Q: A glutamine on one helix of the target, a nucleotidyltransferase from the Patescibacteria group, reaches the backbone of both CDR-L1 and CDR-L2 in the modelled complex with this antibody Fv. How are replacements across that site judged?

Target: MNEIIASFGKSLQRLEEVLQVQKTIIARDAAIQRFEFTVELAWKSIQQFLRVQNIVCRSPKQCLEEAFKFGLVADNPLWLKMMEDRNLTVHTYNEETAEKIYSHLKDYLEPLGELREKLEKTTG

Starting design: VH: QVQLVQSGAEVKKPGASVKVSCKGSGYKFTLHDIHWVRQAPGQRLEWIGEIRPDDGGTKYNQKFKGRVTLTVDISASTAYMELSSLRSEDTAVYYCARSFKLTGNTILRIWGQGTLVTVSS VL: DVVMTQSPLSLPVTPGEPASISCRSSQSLVNSEGLTTLNWYLQKPGQSPQLLIYGAAIQLSGVPDRFSGSGSGTDFTLKISRVEAEDVGVYYCMQSVEDPPTFGQGTKVEIK

Here is the predicted structure of the unmutated complex.
């Protein structure tokens, strides 16, 4: 089903949009919110793709491991770092944590974009 | 470490062909598109085309269509650019580059070292 | 083809001073999704180009903070807040809103 993959792509686009504009507290907080949603849709898209390939995974970490074995994603340490930052957004949020997470978000665009591109080509 | 390593310099006569190789290492070759860009002496960079290793799909700058052929050998993790009917104006350094695309923006992230092709009589 | 025009073409600078490079396009670089498709590369002497900034303002990981990009539509700027000796080379802007992707003429930054 391509609806999740399409939602992932739109979410990533909105994250990129906010990272192209000048930082304000409003833009920062929007970026973190868009990042959280984008990561959720990324692993759900992986899960759906792998299920069509008869591969079952039930967690973000497991789905990333299976995606790497399948060749859907590169072995890039940013995937683990992005999952850690996403967990911080859900469990602990203050100004110091927000600034730290925001400073990492531009680094995540490349691996997320590569994933989107591969998913769209192989399903499309 | 991700690398693109290109074949060595070539000297060709007008009317000949040249085939430049670009070997990717440190990543799964089929995950990324390969672009070709050239730079004549003292001139700006000029995009030649791209190839998608996973399905072999190509896109060419119209300026070169009919003279350039892009191919891949997935088992060797190598992309090739062949340019035919060479002219002196084709003297340039030829680069391969690995891209990622983000919402329709083509971003040339990793570049090969370049291959000098000299066309002279 | 989209024409990319850089100025200045030659930019001698004193180390520690700021530098500013302009890039203008013959049409808007905002794509159908509303995103800017302008990238900046540096070609150091004797080297391949390297990516600095994409999407007009998004700095690649590992690129020094002294590099910043700005602009929208057809008018873009790359700034170096304090030029260092390692920053010498030719700077290129590149559009990818329309095929073929095209580059500016380059701006040669050198120490005077």
């Amino acid at each position: 089903m391509n609806e999740i993959i399409a939602s992932f792509g739109k979410s990533l686009q909105r994250l990129e949009e906010v990272l192209q504009v000048q930082k304000t507290i409003i833009a920062r907080d929007a970026a973190i919110q868009r990042f959280e949603f984008t990561v959720e849709l990324a692993w759900k898209s992986i899960q759906q793709f792998l299920r069509v390939q008869n591969i079952v995974c039930r967690s973000p970490k497991q789905c990333l491991e299976e995606a790497f074995k399948f060749g859907l994603v590169a072995d890039n340490p940013l995937w683990l770092k992005m999952m850690e930052d996403r967990n911080l957004t859900v469990h602990t949020y203050n100004e110091e944590t927000a600034e730290k997470i925001y400073s990492h978000l531009k680094d995540y665009l490349e691996p997320l974009g590569e994933l989107r591109e591969k998913l769209e080509k192989t399903t499309g | 470490q991700v690398q693109l390593v290109q074949s060595g310099a070539e000297v060709k006569k007008p009317g000949a062909s040249v085939k430049v190789s670009c070997k990717g290492s440190g990543y799964k070759f089929t995950l990324h598109d390969i672009h070709w860009v050239r730079q004549a002496p003292g001139q700006r960079l000029e995009w030649i085309g791209e190839i998608r290793p996973d399905d072999g799909g190509t896109k060419y700058n119209q300026k070169f269509k009919g003279r350039v052929t892009l191919t891949v050998d997935i088992s060797a993790s190598t992309a090739y650019m062949e340019l035919s009917s060479l002219r002196s104006e084709d003297t340039a350094v030829y680069y391969c580059a690995r891209s990622f695309k983000l919402t329709g923006n083509t971003i040339l992230r990793i570049w090969g070292q370049g291959t000098l092709v000299t066309v002279s009589s | 083809d989209v024409v990319m025009t850089q100025s200045p073409l030659s930019l001698p600078v004193t180390p520690g001073e700021p530098a500013s490079i302009s890039c203008r396009s013959s049409q808007s670089l905002v794509n159908s999704e509303g995103l800017t498709t302008l990238n900046w590369y540096l070609q150091k002497p004797g080297q391949s180009p390297q990516l600095l900034i994409y999407g007009a303002a998004i700095q690649l990981s590992g690129v020094p903070d002294r590099f910043s990009g700005s602009g929208s539509g057809t008018d873009f700027t790359l700034k170096i807040s304090r030029v260092e000796a390692e920053d010498v080379g030719v700077y290129y802007c590149m559009q990818s809103v329309e095929d073929p992707p095209t580059f500016g003429q380059g701006t040669k930054v050198e120490i005077k």

A: Each effect comes from comparing predicted interfaces, so structures and outcomes alike are computed rather than measured. Numbering is sequential along each chain. Antibody residues are marked VH or VL, while target residues, like that glutamine, Q20, have no prefix.

Q: Do VL T36Q and VL I58E raise, lower or preserve binding?

A: They lower predicted binding sharply. VL T36 hydrogen-bonds to Q20 through its backbone, and VL I58 rests against L19, Q20 and L109. The variant has no reliable placement, perhaps because glutamate brings a charge to those leucines, though either replacement could be responsible.

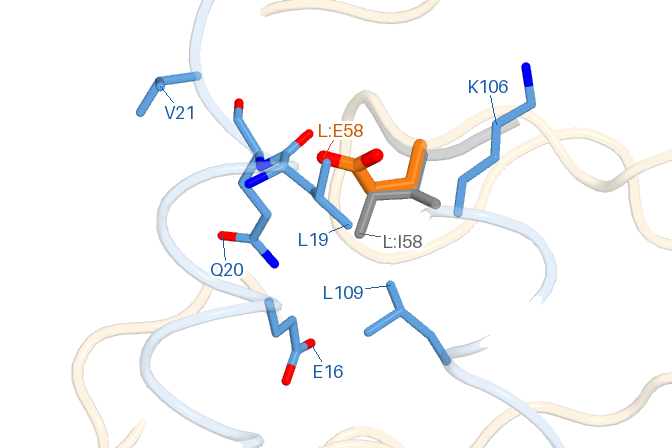
VL I58E is overlaid on the earlier pose near target L19, Q20 and L109, with the old side chain gray, the new one orange and target residues blue. The close-ups each come from a single predicted structure, whose polar contacts are dashed; the text follows the consensus of the predictions, so the two can differ.

Q: What do VH L31W and VL G55Y do to affinity?

A: They greatly reduce predicted affinity. VH L31 lies against A74 and K118, and the VL G55 backbone bonds to Q20. The large rings may crowd these spots, but no dependable pose emerges to show it.

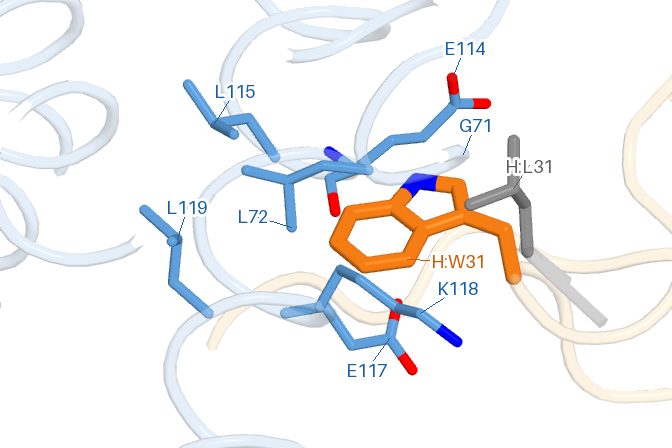
VH L31W is overlaid on the earlier pose near target E114, L115 and K118.

Q: Would VH K101Y with VL T36V tighten or loosen the grip?

A: Loosen it considerably, the prediction says. VH K101 leans on E117, and VL T36 makes its backbone bond to Q20. Valine could in principle keep that bond, but the variant's position is uncertain and the cause stays open.

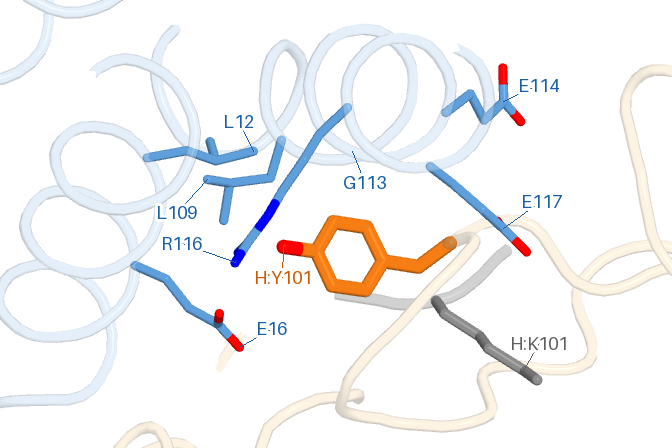
VH K101Y is overlaid on the earlier pose near target G113, R116 and E117.

Q: Does binding rise, fall or hold with VH R98L, VH F100W and VL L35V?

A: It is predicted to fall steeply. VH R98 forms a salt bridge with E114, VH F100 covers E110 and E114, and VL L35 meets Q13, E16 and E17. The variant finds no convincing pose. Losing a positive charge beside glutamates may contribute.

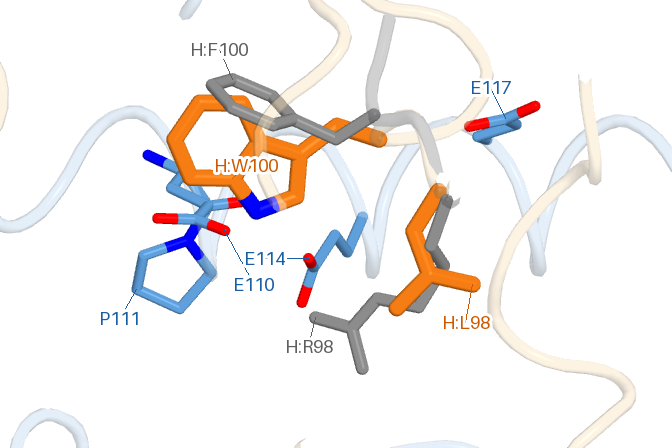
VH F100W and VH R98L are overlaid on the earlier pose near target E110 and E114.

Q: What does VL E33D alone do to affinity?

A: It cuts computed affinity heavily. VL E33 hydrogen-bonds to Q13 through backbone and side chain, whereas the aspartate variant cannot be placed with confidence. The charge is unchanged, so shorter reach is a plausible cause.

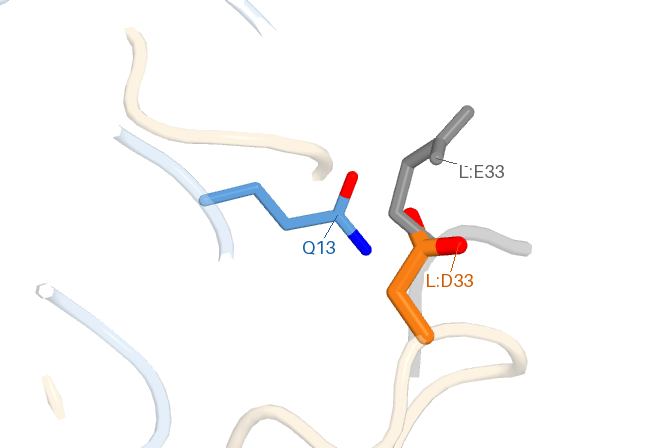
VL E33D is shown with target Q13.

Q: Would VL E33R tighten or loosen the grip?

A: Tighten it, in the model, making this the best design so far. Arginine keeps the backbone bond to Q13 and trades the side-chain bond for packing against it. Since glutamate and arginine both fare better than aspartate, length may matter more than charge at this CDR-L1 position.

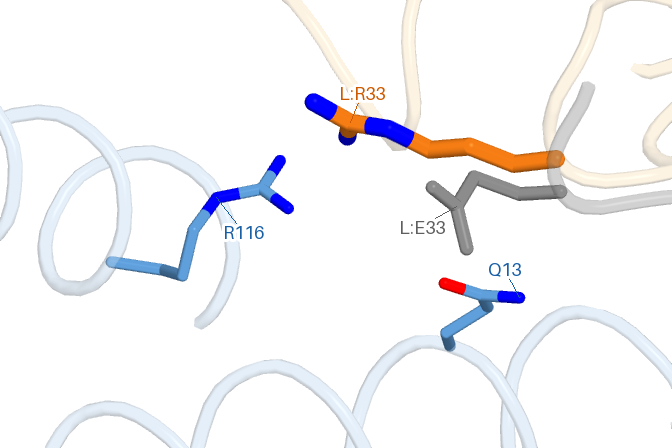
VL E33R is shown with target Q13 and R116.

Q: On that design, do VH L31E, VH L102K and VL L35H raise, lower or preserve binding?

A: They lower expected binding severely, leaving no trustworthy pose. VH L31 touches K118, VH L102 nestles among L12, E16 and L109, and VL L35 spans Q13, E16, E17 and Q20. Charged or polar side chains probably reproduce that packing poorly, though their effects cannot be separated.

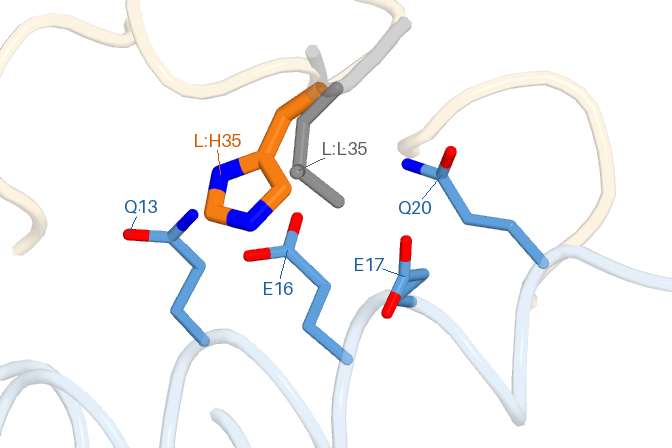
VL L35H is overlaid on the earlier pose near target Q13, E16, E17 and Q20.

Q: What happens to affinity with VH T103S, VH R109K and the reversal VL R33E?

A: Predicted affinity rises, and all three carry forward. In CDR-H3, VH S103 keeps the hydrogen bond to E16 but gives up threonine's contact with Q13, while VH K109 retains the packing and salt bridge with E110. VL E33 still lies against Q13, bonds to it by side chain instead of backbone, and gains a salt bridge to R116. Packing between VH L31 and K118 disappears, as does that between VL S61 and D107. The new charge pair may help, but no single replacement can take the credit.

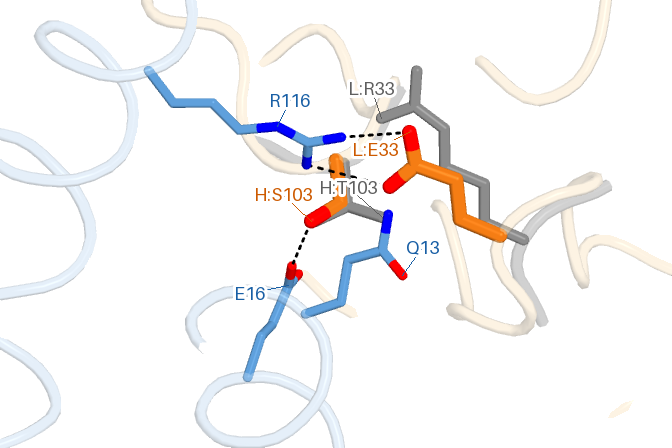
VH T103S and VL R33E are shown with target Q13, E16 and R116.

Q: Would VH K28D and VH R52D tighten or loosen the grip?

A: Tighten it, by prediction, and both join the best design so far. In CDR-H1, VH K28 only grazes G71, whereas aspartate pairs with K118. In CDR-H2, VH R52 sits near the similarly charged K121, and aspartate turns that into a salt bridge. VH L31 regains K118, although the bridges from VH D54 to K121 and VL E33 to R116 go. Better charge matching with the target's lysines probably explains the joint gain.

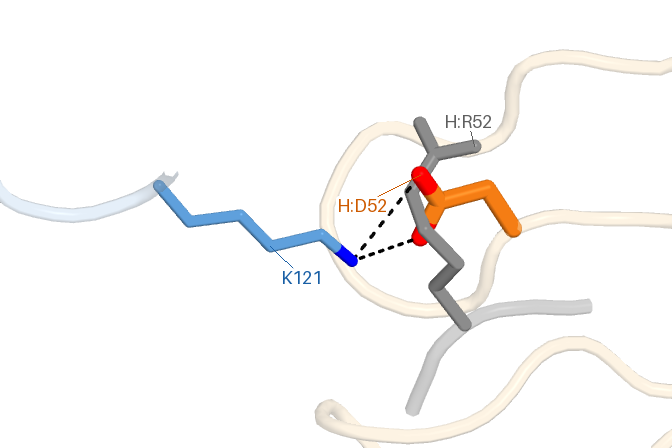
VH R52D is shown with target K121.

Q: Do VH F100N and VL Q59D raise, lower or preserve binding?

A: They lower modelled binding greatly. VL D59 keeps glutamine's contact with K106 and adds a salt bridge. However, VH F100 rests on E110, while asparagine merely brushes E110 and E114, and VH K109 also stops packing against E110. Losing the ring seems to outweigh the added bridge.

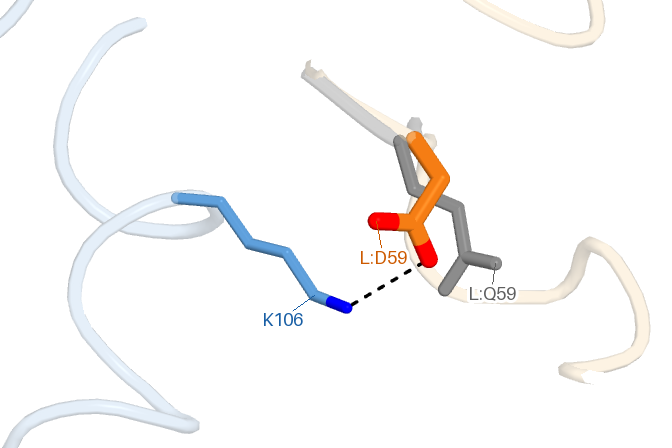
VL Q59D is shown with target K106.

Q: What do VH L102P, VL E33R and VL L35D do to affinity?

A: They reduce predicted affinity drastically, with no reliable pose. Beforehand, VH L102 meets L12, E16 and L109, VL E33 bonds to Q13, and VL L35 lies along Q13, E16 and E17. VL E33R helps on its own in the starting design, so suspicion falls on proline distorting CDR-H3 or aspartate facing glutamates.

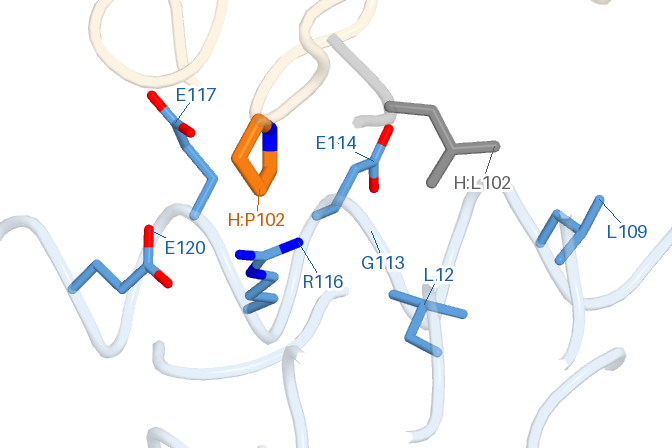
VH L102P is overlaid on the earlier pose near target L12, L109 and G113.

Q: Would VL Y54M and VL I58N tighten or loosen the grip?

A: A much looser grip is expected. The framework residue VL Y54 and CDR-L2's VL I58 both press on L109, with the isoleucine also reaching L19 and Q20. The variant's placement is unresolved, but giving up a ring and a nonpolar branch may leave that patch poorly covered.

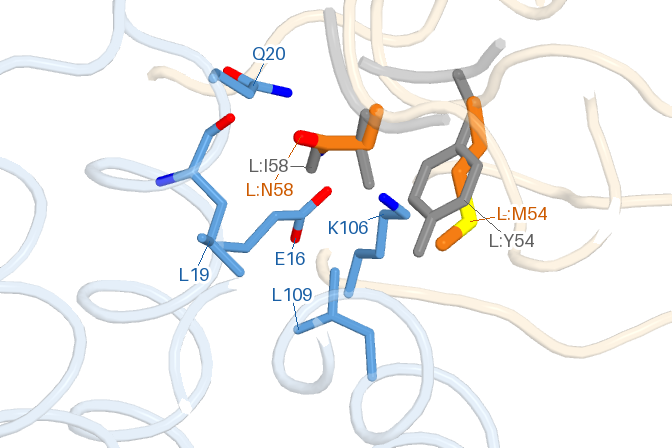
VL I58N and VL Y54M are shown with target L19, Q20 and L109.

Q: Does binding rise, fall or hold with VH L102K and VH S103N?

A: It falls in the prediction. VH K102 leaves leucine's place among L12, E16 and L109 to pair with E117, close to the positive K121. VH N103 loses serine's bond to E16 and finds no steady partner. VH K101 now bridges to E16 and VH D54 touches K121, apparently without making up the loss.

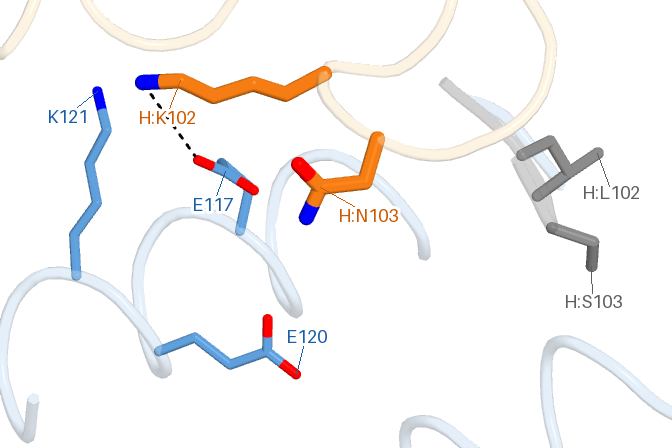
VH L102K and VH S103N are shown near target E117, E120 and K121, with the old binder overlaid on the new pose.

Q: What do VH L102Y, VL T36Y and VL I58E do to affinity?

A: They reduce computed affinity sharply. VH L102 and VL I58 both cover L109 and neighbouring leucines, and the VL T36 backbone holds Q20. Extra bulk or a buried charge could disrupt this, but without a credible pose neither can be singled out.

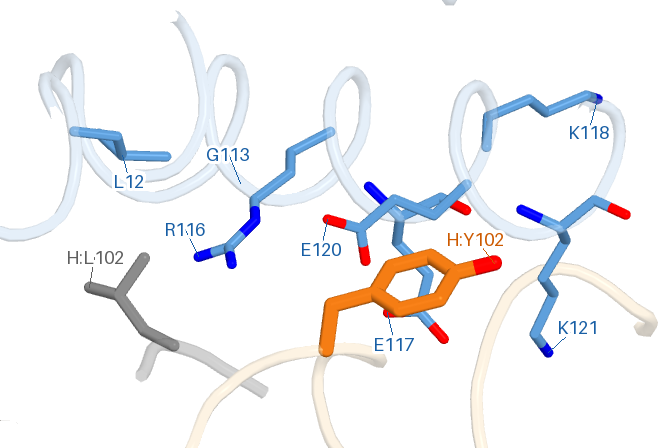
VH L102Y is overlaid on the earlier pose near target L12, R116 and E117.

Q: Would VH L102E with VL T36Q tighten or loosen the grip?

A: Loosen it greatly, as modelled. VH E102 loses leucine's contacts with L12 and L109 and sits against the negative E16, while VH H32 loses its hydrogen bond to E114. VL Q36 keeps the backbone bond to Q20 and adds packing, so the glutamate is the likelier cause.

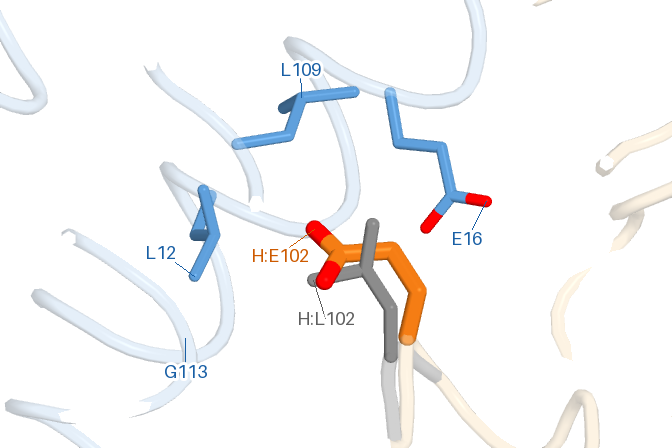
VH L102E is shown with target L12, E16 and L109.

Q: Does VH R98F raise, lower or preserve binding?

A: It lowers predicted binding. In the best design so far, VH R98 forms a salt bridge with E110, whereas phenylalanine makes no lasting contact. VH T30 and VH D54 gain contacts with K121, and VL L35 slips off Q13. This acidic stretch appears to suit a positive partner.

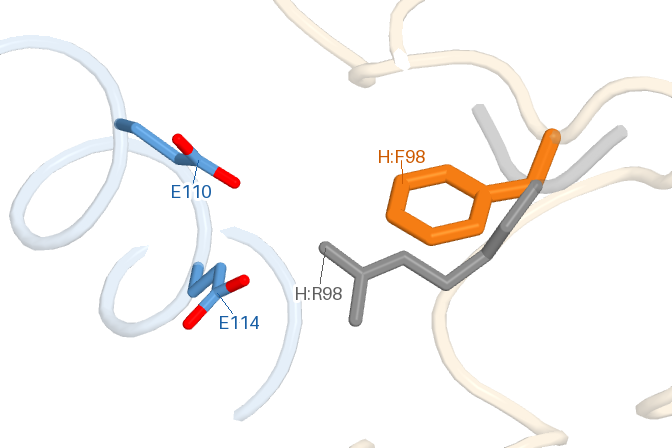
VH R98F is shown with target E110 and E114.

Q: Which design ranks highest overall?

A: The one carrying VH K28D, VH R52D, VH T103S and VH R109K, with VL as it starts. Its predicted binding is far better than the starting design's, and its interface is modelled with confidence.

Its sequence: VH: QVQLVQSGAEVKKPGASVKVSCKGSGYDFTLHDIHWVRQAPGQRLEWIGEIDPDDGGTKYNQKFKGRVTLTVDISASTAYMELSSLRSEDTAVYYCARSFKLSGNTILKIWGQGTLVTVSS VL: DVVMTQSPLSLPVTPGEPASISCRSSQSLVNSEGLTTLNWYLQKPGQSPQLLIYGAAIQLSGVPDRFSGSGSGTDFTLKISRVEAEDVGVYYCMQSVEDPPTFGQGTKVEIK

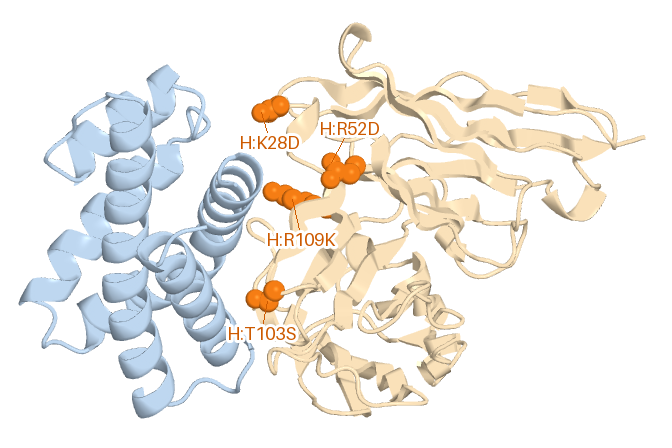
The whole final complex is shown with the target pale blue, the binder pale orange and side chains that differ from the start as orange spheres.

Q: What does this target want from a binder?

A: The predictions favor a nonpolar centre, with VH L102, VL Y54 and VL I58 covering L12, L19 and L109, flanked by VL L35 along Q13, E16 and E17 and the VH F100 ring on E110. Around it they favor matched charges: acidic VH D28 and VH D52 for K118 and K121, and basic VH R98 and VH K109 for E110. Hydrogen bonds complete the fit, from VH S103 to E16, VH H32 to E114, the long VL E33 to Q13, and the VL T36 and VL G55 backbones to Q20.

They disfavor aspartate at VL 33 and phenylalanine at VH 98. On the less direct evidence of combined replacements, they also argue against charge, proline or extra bulk at VH 102, polar side chains at VL 35 or VL 58, and removing the ring at VH 100, even when a new salt bridge forms elsewhere.